# Nanobody mutations against an Amnibacterium cupin protein

The target is the (S)-ureidoglycine aminohydrolase cupin domain-containing protein from Amnibacterium.

Target sequence: MAVWSASSVAIDLEPVGTAEGEQFAGATDLGDFGDGSFGVWTITEGVSTDVEADEVSVILAGRGSVEDLDTGAVVQLTAGTVLRLAAGVRTRWTITEPIRKVYVVR

Starting nanobody, numbered sequentially along the chain: EVQLVESGGGLVQPGGSLRLSCAASGFTFEWYRMSWVRQAPGKGLEWVSYINDDGSYTNYADSVKGRFTISRDNSKNTLYLQMNSLRAEDTASYYCARLEGHLFLYSVWGQGTLVTVSS

This is the structural model for those sequences.
Amino acid sequence: MAVWSASSVAIDLEPVGTAEGEQFAGATDLGDFGDGSFGVWTITEGVSTDVEADEVSVILAGRGSVEDLDTGAVVQLTAGTVLRLAAGVRTRWTITEPIRKVYVVR
Amino acid sequence: EVQLVESGGGLVQPGGSLRLSCAASGFTFEWYRMSWVRQAPGKGLEWVSYINDDGSYTNYADSVKGRFTISRDNSKNTLYLQMNSLRAEDTASYYCARLEGHLFLYSVWGQGTLVTVSS
Repeated sequence: MAVWSASSVAIDLEPVGTAEGEQFAGATDLGDFGDGSFGVWTITEGVSTDVEADEVSVILAGRGSVEDLDTGAVVQLTAGTVLRLAAGVRTRWTITEPIRKVYVVR
Repeated sequence: EVQLVESGGGLVQPGGSLRLSCAASGFTFEWYRMSWVRQAPGKGLEWVSYINDDGSYTNYADSVKGRFTISRDNSKNTLYLQMNSLRAEDTASYYCARLEGHLFLYSVWGQGTLVTVSS
């Protein structure tokens, strides 16, 4: 049995920004879960794009939105939001308060 | 099959230059953020440089800033690292890596190309 405090896990940040400005993100992988892993992720204020992995996650803190660039759908992010991201989906993240989330990815 | 293949490494004297290439295949290269990562003999992995999907944003580790330039040509599915003013401490295997998603984890990377900086 192992336990962490998701709100306090230390996370090292790396750049993920665009021409619009700097933004940083990072994750601490806490271990394996089946053929995937789970952990805690954070991202700072800003705008960035990504191609997503197969993921389920829960937002713990922060505020922003995620746009599915193929469909145009937009999801608002606040504490308690549960995300389901399919592998290969193209996204744009617009973050107005730093996000912290718990994820399971495979 | 998703592949990244690095090339351009070799033996070079201090102060010299090399240009590394990373050829991508099996995926839509222009959609992905990319990094260069290196591993010196007997050491852990060290992040070197980052470039976003269209090349409009780049960043570098302090140890290489001002000497190395990351770039990409999305029409050729190729990532580059121009290395100038090379130093002995730059000796390492250099890997290109595809970043995937909200995760910092490198989802795909190549087999590496060795750069040796020696007098």

All structures and binding effects described here are computed predictions, and none has been measured.

## Step 1: E100Q/L103Y

For the E100Q/L103Y variant, predicted affinity rises relative to the starting nanobody. In CDR3, E100 rests against target A53, whereas Q100 contacts target E52 and hydrogen-bonds to its backbone. Removing a negative charge plausibly suits this acidic patch. The binder's new Y103 keeps the leucine's contacts with target Y103 and V105 and also reaches A27. Either mutation could be responsible, and both carry forward into the current lead.

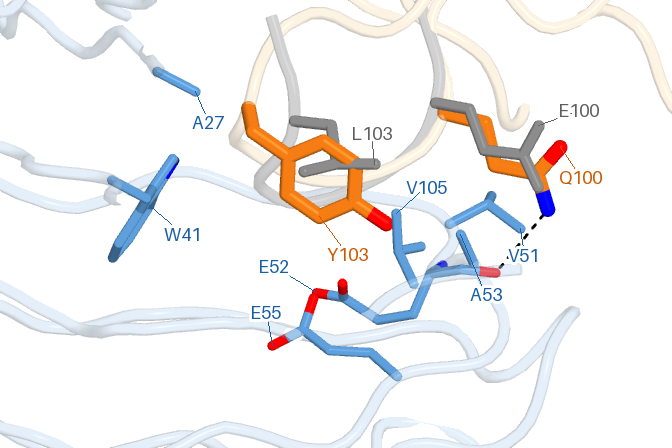
L103Y and E100Q near target A27, E52, A53 and V105, with old side chains gray, new ones orange and target residues blue. The close-ups each come from a single predicted structure, whose polar contacts are dashed; the text counts only contacts that most of the models share.

## Step 2: R33Y/S56L/Y57L

Predicted binding with R33Y/S56L/Y57L improves. In CDR1, Y33 trades the arginine's salt bridge to target D50 for contact with V16 and a hydrogen bond to the G17 backbone. In CDR2, L57 lies against target P15, V16 and A19, where tyrosine covered V16, G17, T18 and E22. Position 56 only grazes target A19 in either form. A better fit to this largely nonpolar loop may outweigh the lost salt bridge. All three mutations join the current lead.

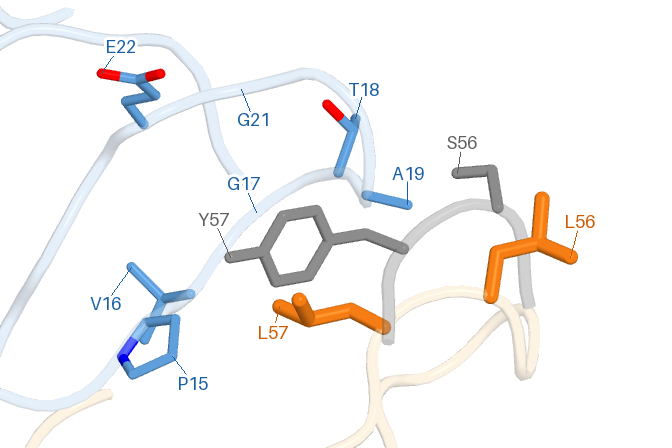
Y57L and S56L beside target P15, V16, G17, T18 and A19.

## Step 3: Y33W/L57I/G101S/L105I

Y33W/L57I/G101S/L105I likely makes the nanobody a much looser binder than the current lead. W33 still meets target V16 but, lacking a hydroxyl, drops the bond to G17. I57 and I105 make only marginal contact where the leucines sat firmly. S101 bonds to target D50, as glycine's backbone did. Binder Y50 and N52 also lose their bonds to the target's P15 and G17 backbone, suggesting a weakened hold on that loop. The variant is discarded.

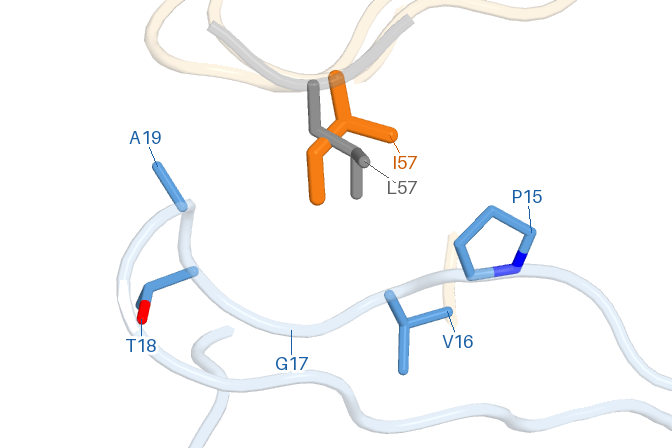
L57I beside target P15, V16, G17 and A19.

## Step 4: Y32A/Y50P/N52D/L56D

Computed affinity following Y32A/Y50P/N52D/L56D turns out far lower. The variant has no reliable docked position, so its contacts are unknown. In the current lead, binder Y32 touches target V51, while Y50 and N52 bond to the backbone of P15 and G17. Proline may distort the binder's strand, and added aspartates may be unwelcome on an acidic target. None of these mutations is kept.

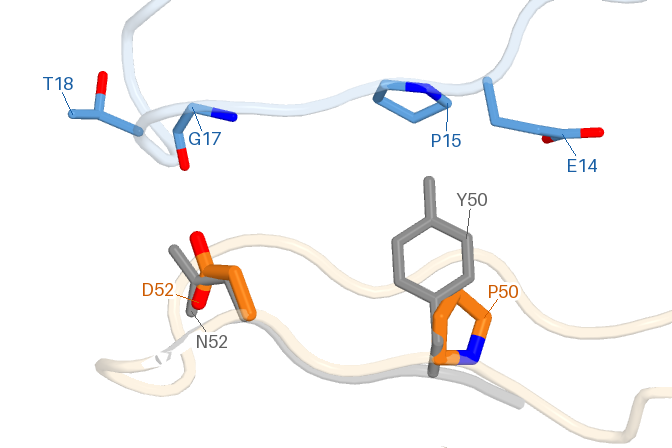
Y50P and N52D near target E14, P15 and G17, with the variant laid onto the earlier design's pose.

## Step 5: N52T/G101F

The N52T/G101F mutant is predicted to be strongly affinity-reducing. T52 loses asparagine's hydrogen bond to target G17. F101 adds contacts with target V16, S48 and D50 but lacks glycine's backbone bond to D50, and neighboring binder H102 leaves target V16 and A25. The lost bonds may cost more than the ring supplies. The current lead stands.

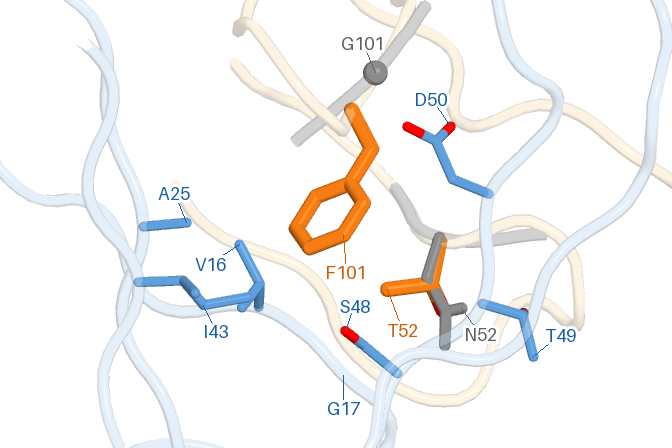
G101F and N52T near target V16, G17, S48 and D50, with the old binder laid onto the new pose.

## Step 6: Y33I/Y50E/H102Y/F104N

As a result of Y33I/Y50E/H102Y/F104N, much of the predicted affinity is lost. Binder H102 nestles among target V16, A25, W41, I43 and D50, and tyrosine retains only part of that site. I33 gives up target V16 and G17, and N104 leaves E14 and V16. Binder E50 brings a negative charge close to target E14, which probably adds repulsion. The variant is dropped.

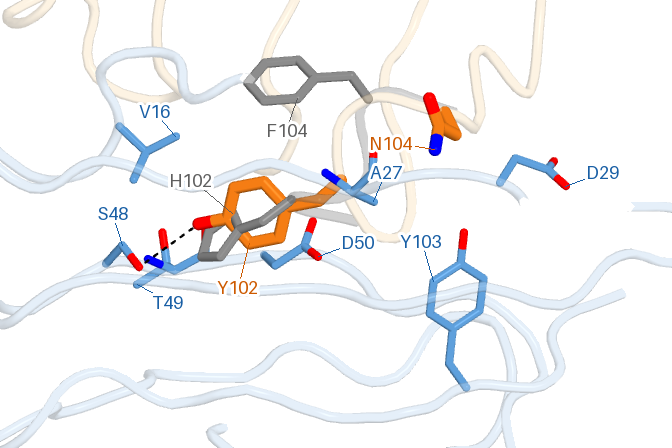
H102Y and F104N near target V16, A27, T49 and D50.

## Step 7: Y32D/G101Y/Y103I/F104K

For the Y32D/G101Y/Y103I/F104K variant, modelled affinity falls sharply, and no dependable binding geometry emerges. In the current lead, binder Y103 lies against target A27, W41, Y103 and V105 and hydrogen-bonds to E55 and K101. Isoleucine cannot form those side-chain bonds. The aromatic rings facing target V51 and V16 also disappear, so the cause is unresolved. The current lead is retained.

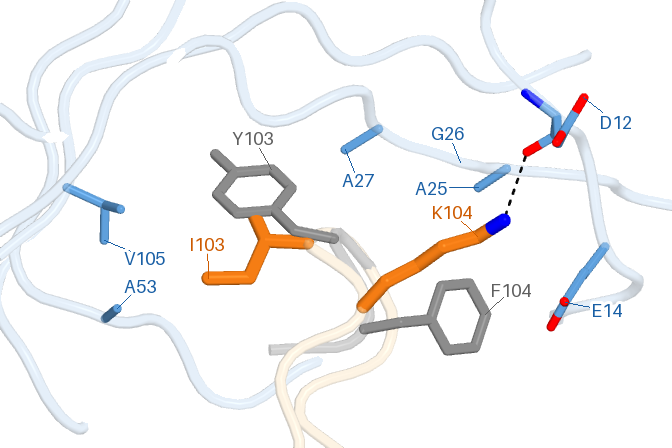
Y103I and F104K near target E14, A27 and V105.

## Step 8: L56P/L57Y/Y103W/F104W

Predicted binding with L56P/L57Y/Y103W/F104W worsens greatly. W103 touches only target V16, abandoning the tyrosine's site, while W104 shifts to target A25 and G26. Adjacent tryptophans may be too bulky for the earlier arrangement. In CDR2, Y57 contacts only target G17, and P56 has no stable partner. Nothing carries forward.

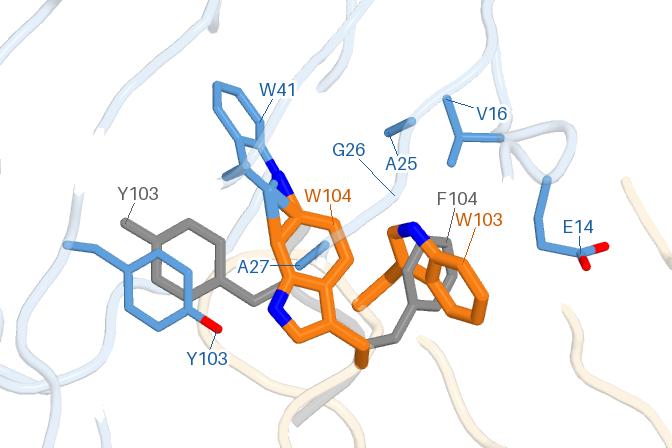
Y103W and F104W near target V16, A25, G26 and W41, with the old binder laid onto the new pose.

## Step 9: Y32F/Y50H/D53E/Y103R

Y32F/Y50H/D53E/Y103R is expected to give a far looser binder. F32 preserves contact with target V51, and E53 keeps the bond to target T49, though not the salt bridge to R90. Neither H50 nor R103 holds a persistent contact, making those two tyrosine replacements the likelier causes. Arginine finds no partner despite the acidic target E55 in the tyrosine's site. The current lead is unchanged.

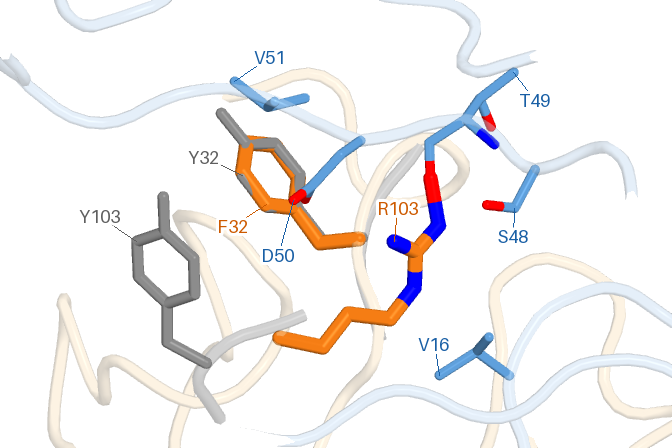
Y103R and Y32F with target V16, T49, D50 and V51, the old binder laid onto the new pose.

## Step 10: L56D/L57Y/Y103P/S107T

Predicted affinity following L56D/L57Y/Y103P/S107T is much lower. P103 keeps contact with target A27 and Y103 but loses W41, V105 and the bonds to E55 and K101. D56 gains a bond to the target's A19 backbone, Y57 covers target V16 through T18, and position 107 stays off the interface. The new CDR2 contacts apparently cannot offset the losses, which include binder Y33's bond to target G17. The variant is set aside.

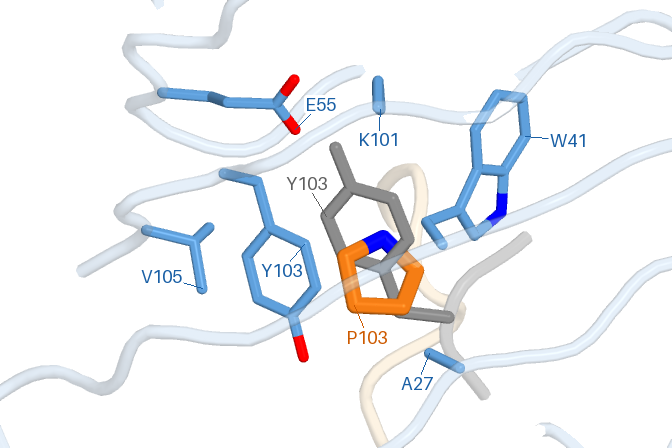
Y103P beside target A27, W41, E55, K101 and Y103.

## Step 11: N59D/Y103A/F104V

The prediction classes N59D/Y103A/F104V as strongly affinity-reducing. A103 makes no lasting contact, and the binder shifts so that V104 takes over part of the tyrosine's site, at target W41, Y103 and V105. D59 loses asparagine's bond to target E14, and binder D53 releases target T49 and R90. Refilling the site with a small nonpolar group seems insufficient. The current lead stays.

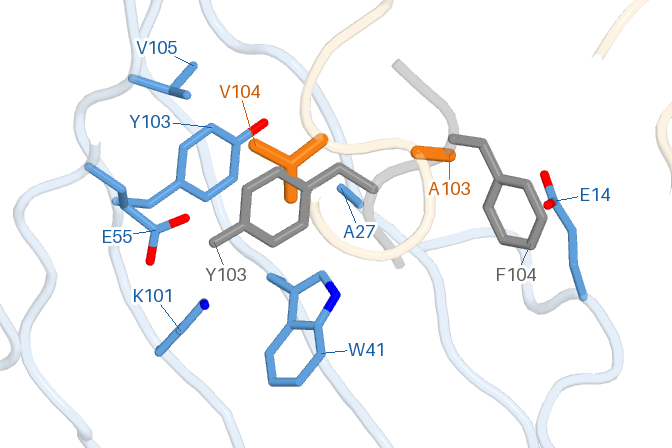
Y103A and F104V near target E14, W41, Y103 and V105.

## Step 12: D53E/G101M/Y106V/S107T

With D53E/G101M/Y106V/S107T, predicted affinity is gained. M101 adds contact with target V16 and D50 while preserving the backbone bond to D50, and binder Q100 now bonds to D50 too. Binder H102 gains a backbone bond to target W41 but leaves V16, A25 and I43. E53 holds target T49 without the R90 salt bridge, and positions 106 and 107 remain outside the interface. Flexible methionine is a plausible contributor, although it is not tested alone. All four mutations enter the current lead.

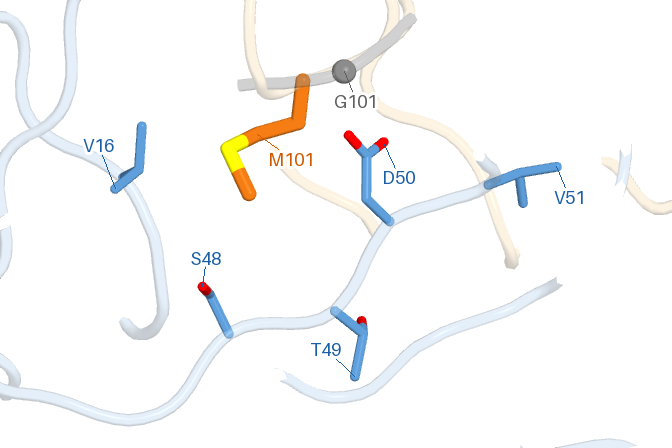
G101M beside target V16, S48, T49, D50 and V51.

## Step 13: Y33K/Y50I/M101N/H102E

For the Y33K/Y50I/M101N/H102E variant, expected affinity drops steeply. E102 forms a salt bridge with target K101 but sits close to the acidic D50, E52 and E55, where repulsion probably dominates. K33 pairs with target D50 at the expense of G17, I50 loses target P15, and N101 moves from target V16 toward E52 and A53. The new salt bridges do not appear to compensate, and the variant is discarded.

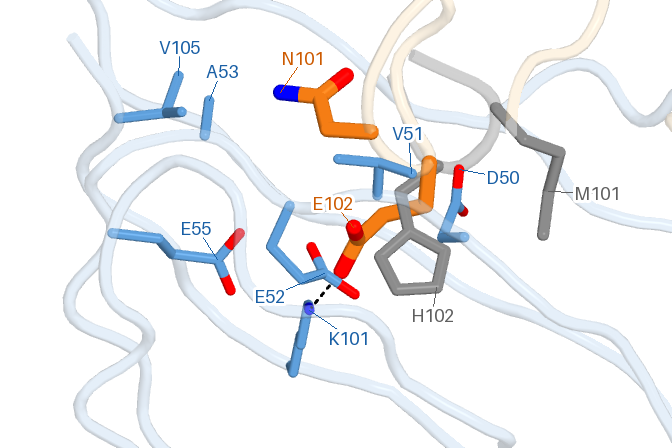
H102E and M101N near target D50, E52, A53, E55 and K101.

## Step 14: Y32F/Y33N/N52S/E53N

Modelled binding with Y32F/Y33N/N52S/E53N deteriorates markedly, and the complex is too uncertain to assign contacts. In the current lead, binder Y33 and N52 both bond to the target's G17 backbone, and E53 bonds to T49. The replacements are polar but shorter and may not reach those partners. F32 removes only a hydroxyl from the ring facing target V51. The current lead is kept.

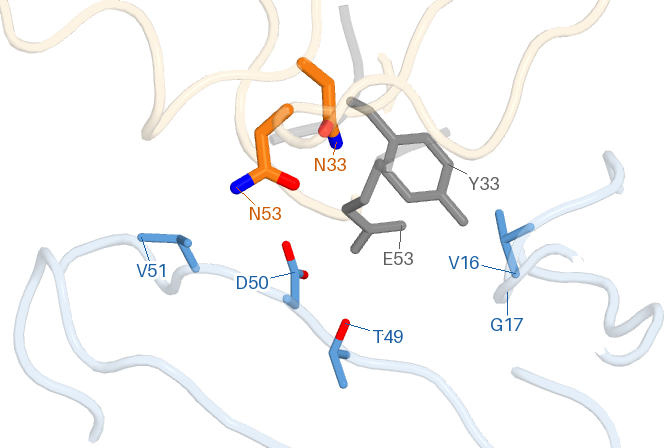
Y33N and E53N near target V16, G17, T49 and D50.

## Step 15: Y50V/M101Y/L105V

Y50V/M101Y/L105V likely loosens binding considerably. Y101 keeps methionine's contacts and adds target S48 and a bond to the G17 backbone, so its own contacts do not explain the decline. V50 loses the bond to target P15, and V105 loses a slight contact with target A53. Binder N59 also leaves target P15, and E53 releases T49. A weakened CDR2 is the more plausible cause. No mutation is adopted.

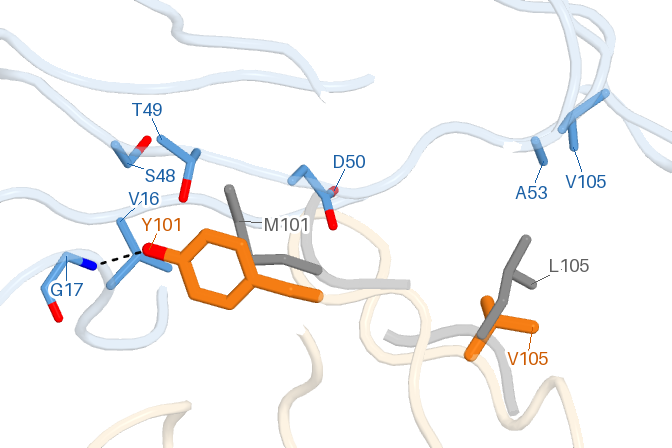
M101Y and L105V near target V16, G17, S48, D50 and A53.

## Step 16: L56F/L57S/Y103L

Computed affinity following L56F/L57S/Y103L ends up far lower. Restoring leucine at binder position 103 keeps contact with target W41, Y103 and V105 but removes the bonds to E55 and K101. S57 only brushes target G17, leaving P15, V16 and A19, and F56 finds no steady partner. Losses at both 57 and 103 probably contribute. The current lead stands.

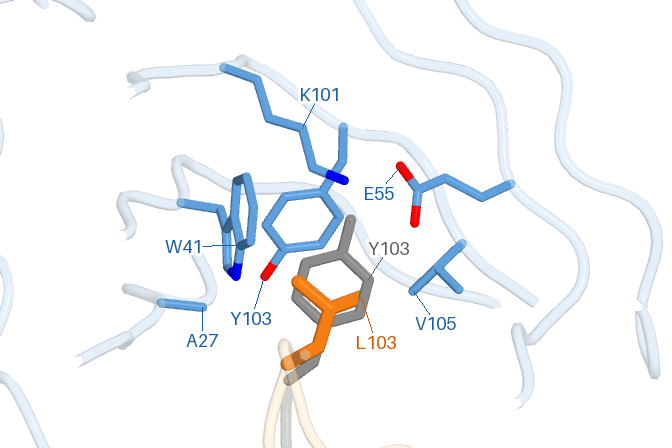
Y103L beside target W41, E55, K101, Y103 and V105.

## Step 17: Y50S/E53G/L57T

As a result of Y50S/E53G/L57T, predicted affinity is substantially reduced, with no trustworthy placement on the target. The mutations shrink CDR2 side chains that bond to target P15 and T49 and cover V16 and A19. Too little of that surface may remain to position the binder. The variant is dropped.

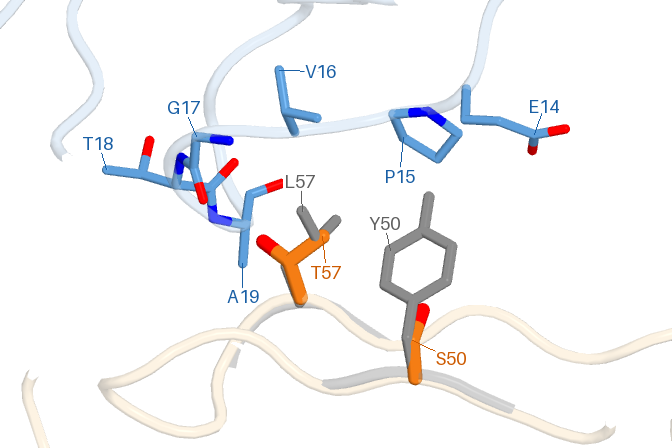
L57T and Y50S near target P15, V16 and A19, with the variant laid onto the earlier design's pose.

## Final design

The best design comes from step 12 and carries R33Y/D53E/S56L/Y57L/E100Q/G101M/L103Y/Y106V/S107T. It is predicted to bind far better than the starting nanobody, with a confidently modelled interface.

Final sequence: EVQLVESGGGLVQPGGSLRLSCAASGFTFEWYYMSWVRQAPGKGLEWVSYINEDGLLTNYADSVKGRFTISRDNSKNTLYLQMNSLRAEDTASYYCARLQMHYFLVTVWGQGTLVTVSS

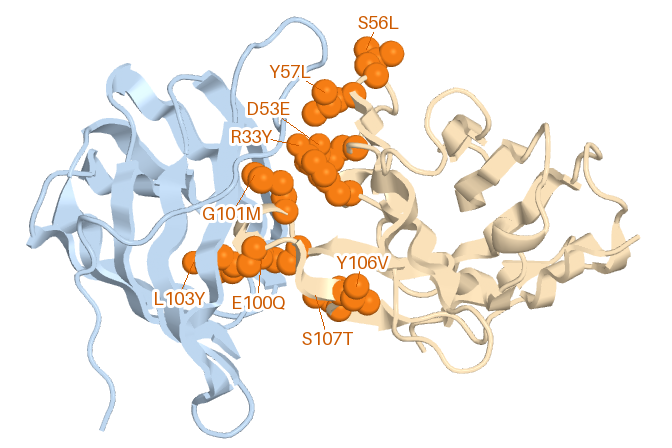
The final complex, with the target pale blue, the binder pale orange and side chains that differ from the start as orange spheres.

## What the target wants from a binder

Because every step combines mutations, preferences at single positions are inferences. In CDR3, the predictions favor tyrosine at 103, with its ring against target W41 and V105 and hydrogen bonds to E55 and K101. They favor histidine at 102 by target W41, D50 and W93, neutral glutamine at 100, flexible methionine at 101, and phenylalanine at 104 against target E14 and V16.

Along the target's E14 to A19 loop, the favored binder offers hydrogen bonds to the backbone from Y33, Y50 and N52, a bond to E14 from N59, and nonpolar cover from L57. Binder W31 and Y32 supply aromatic contact with target V51, and an acidic residue at 53 bonds to target T49. Positions 56, 106 and 107 contribute little direct contact.

The predictions argue against adding negative charge near target E14 or the D50/E52/E55 cluster, shortening the side chains that reach the loop, and replacing binder Y50 or Y103. Every variant that gives up either tyrosine is predicted to bind far more weakly, even when it gains contacts elsewhere.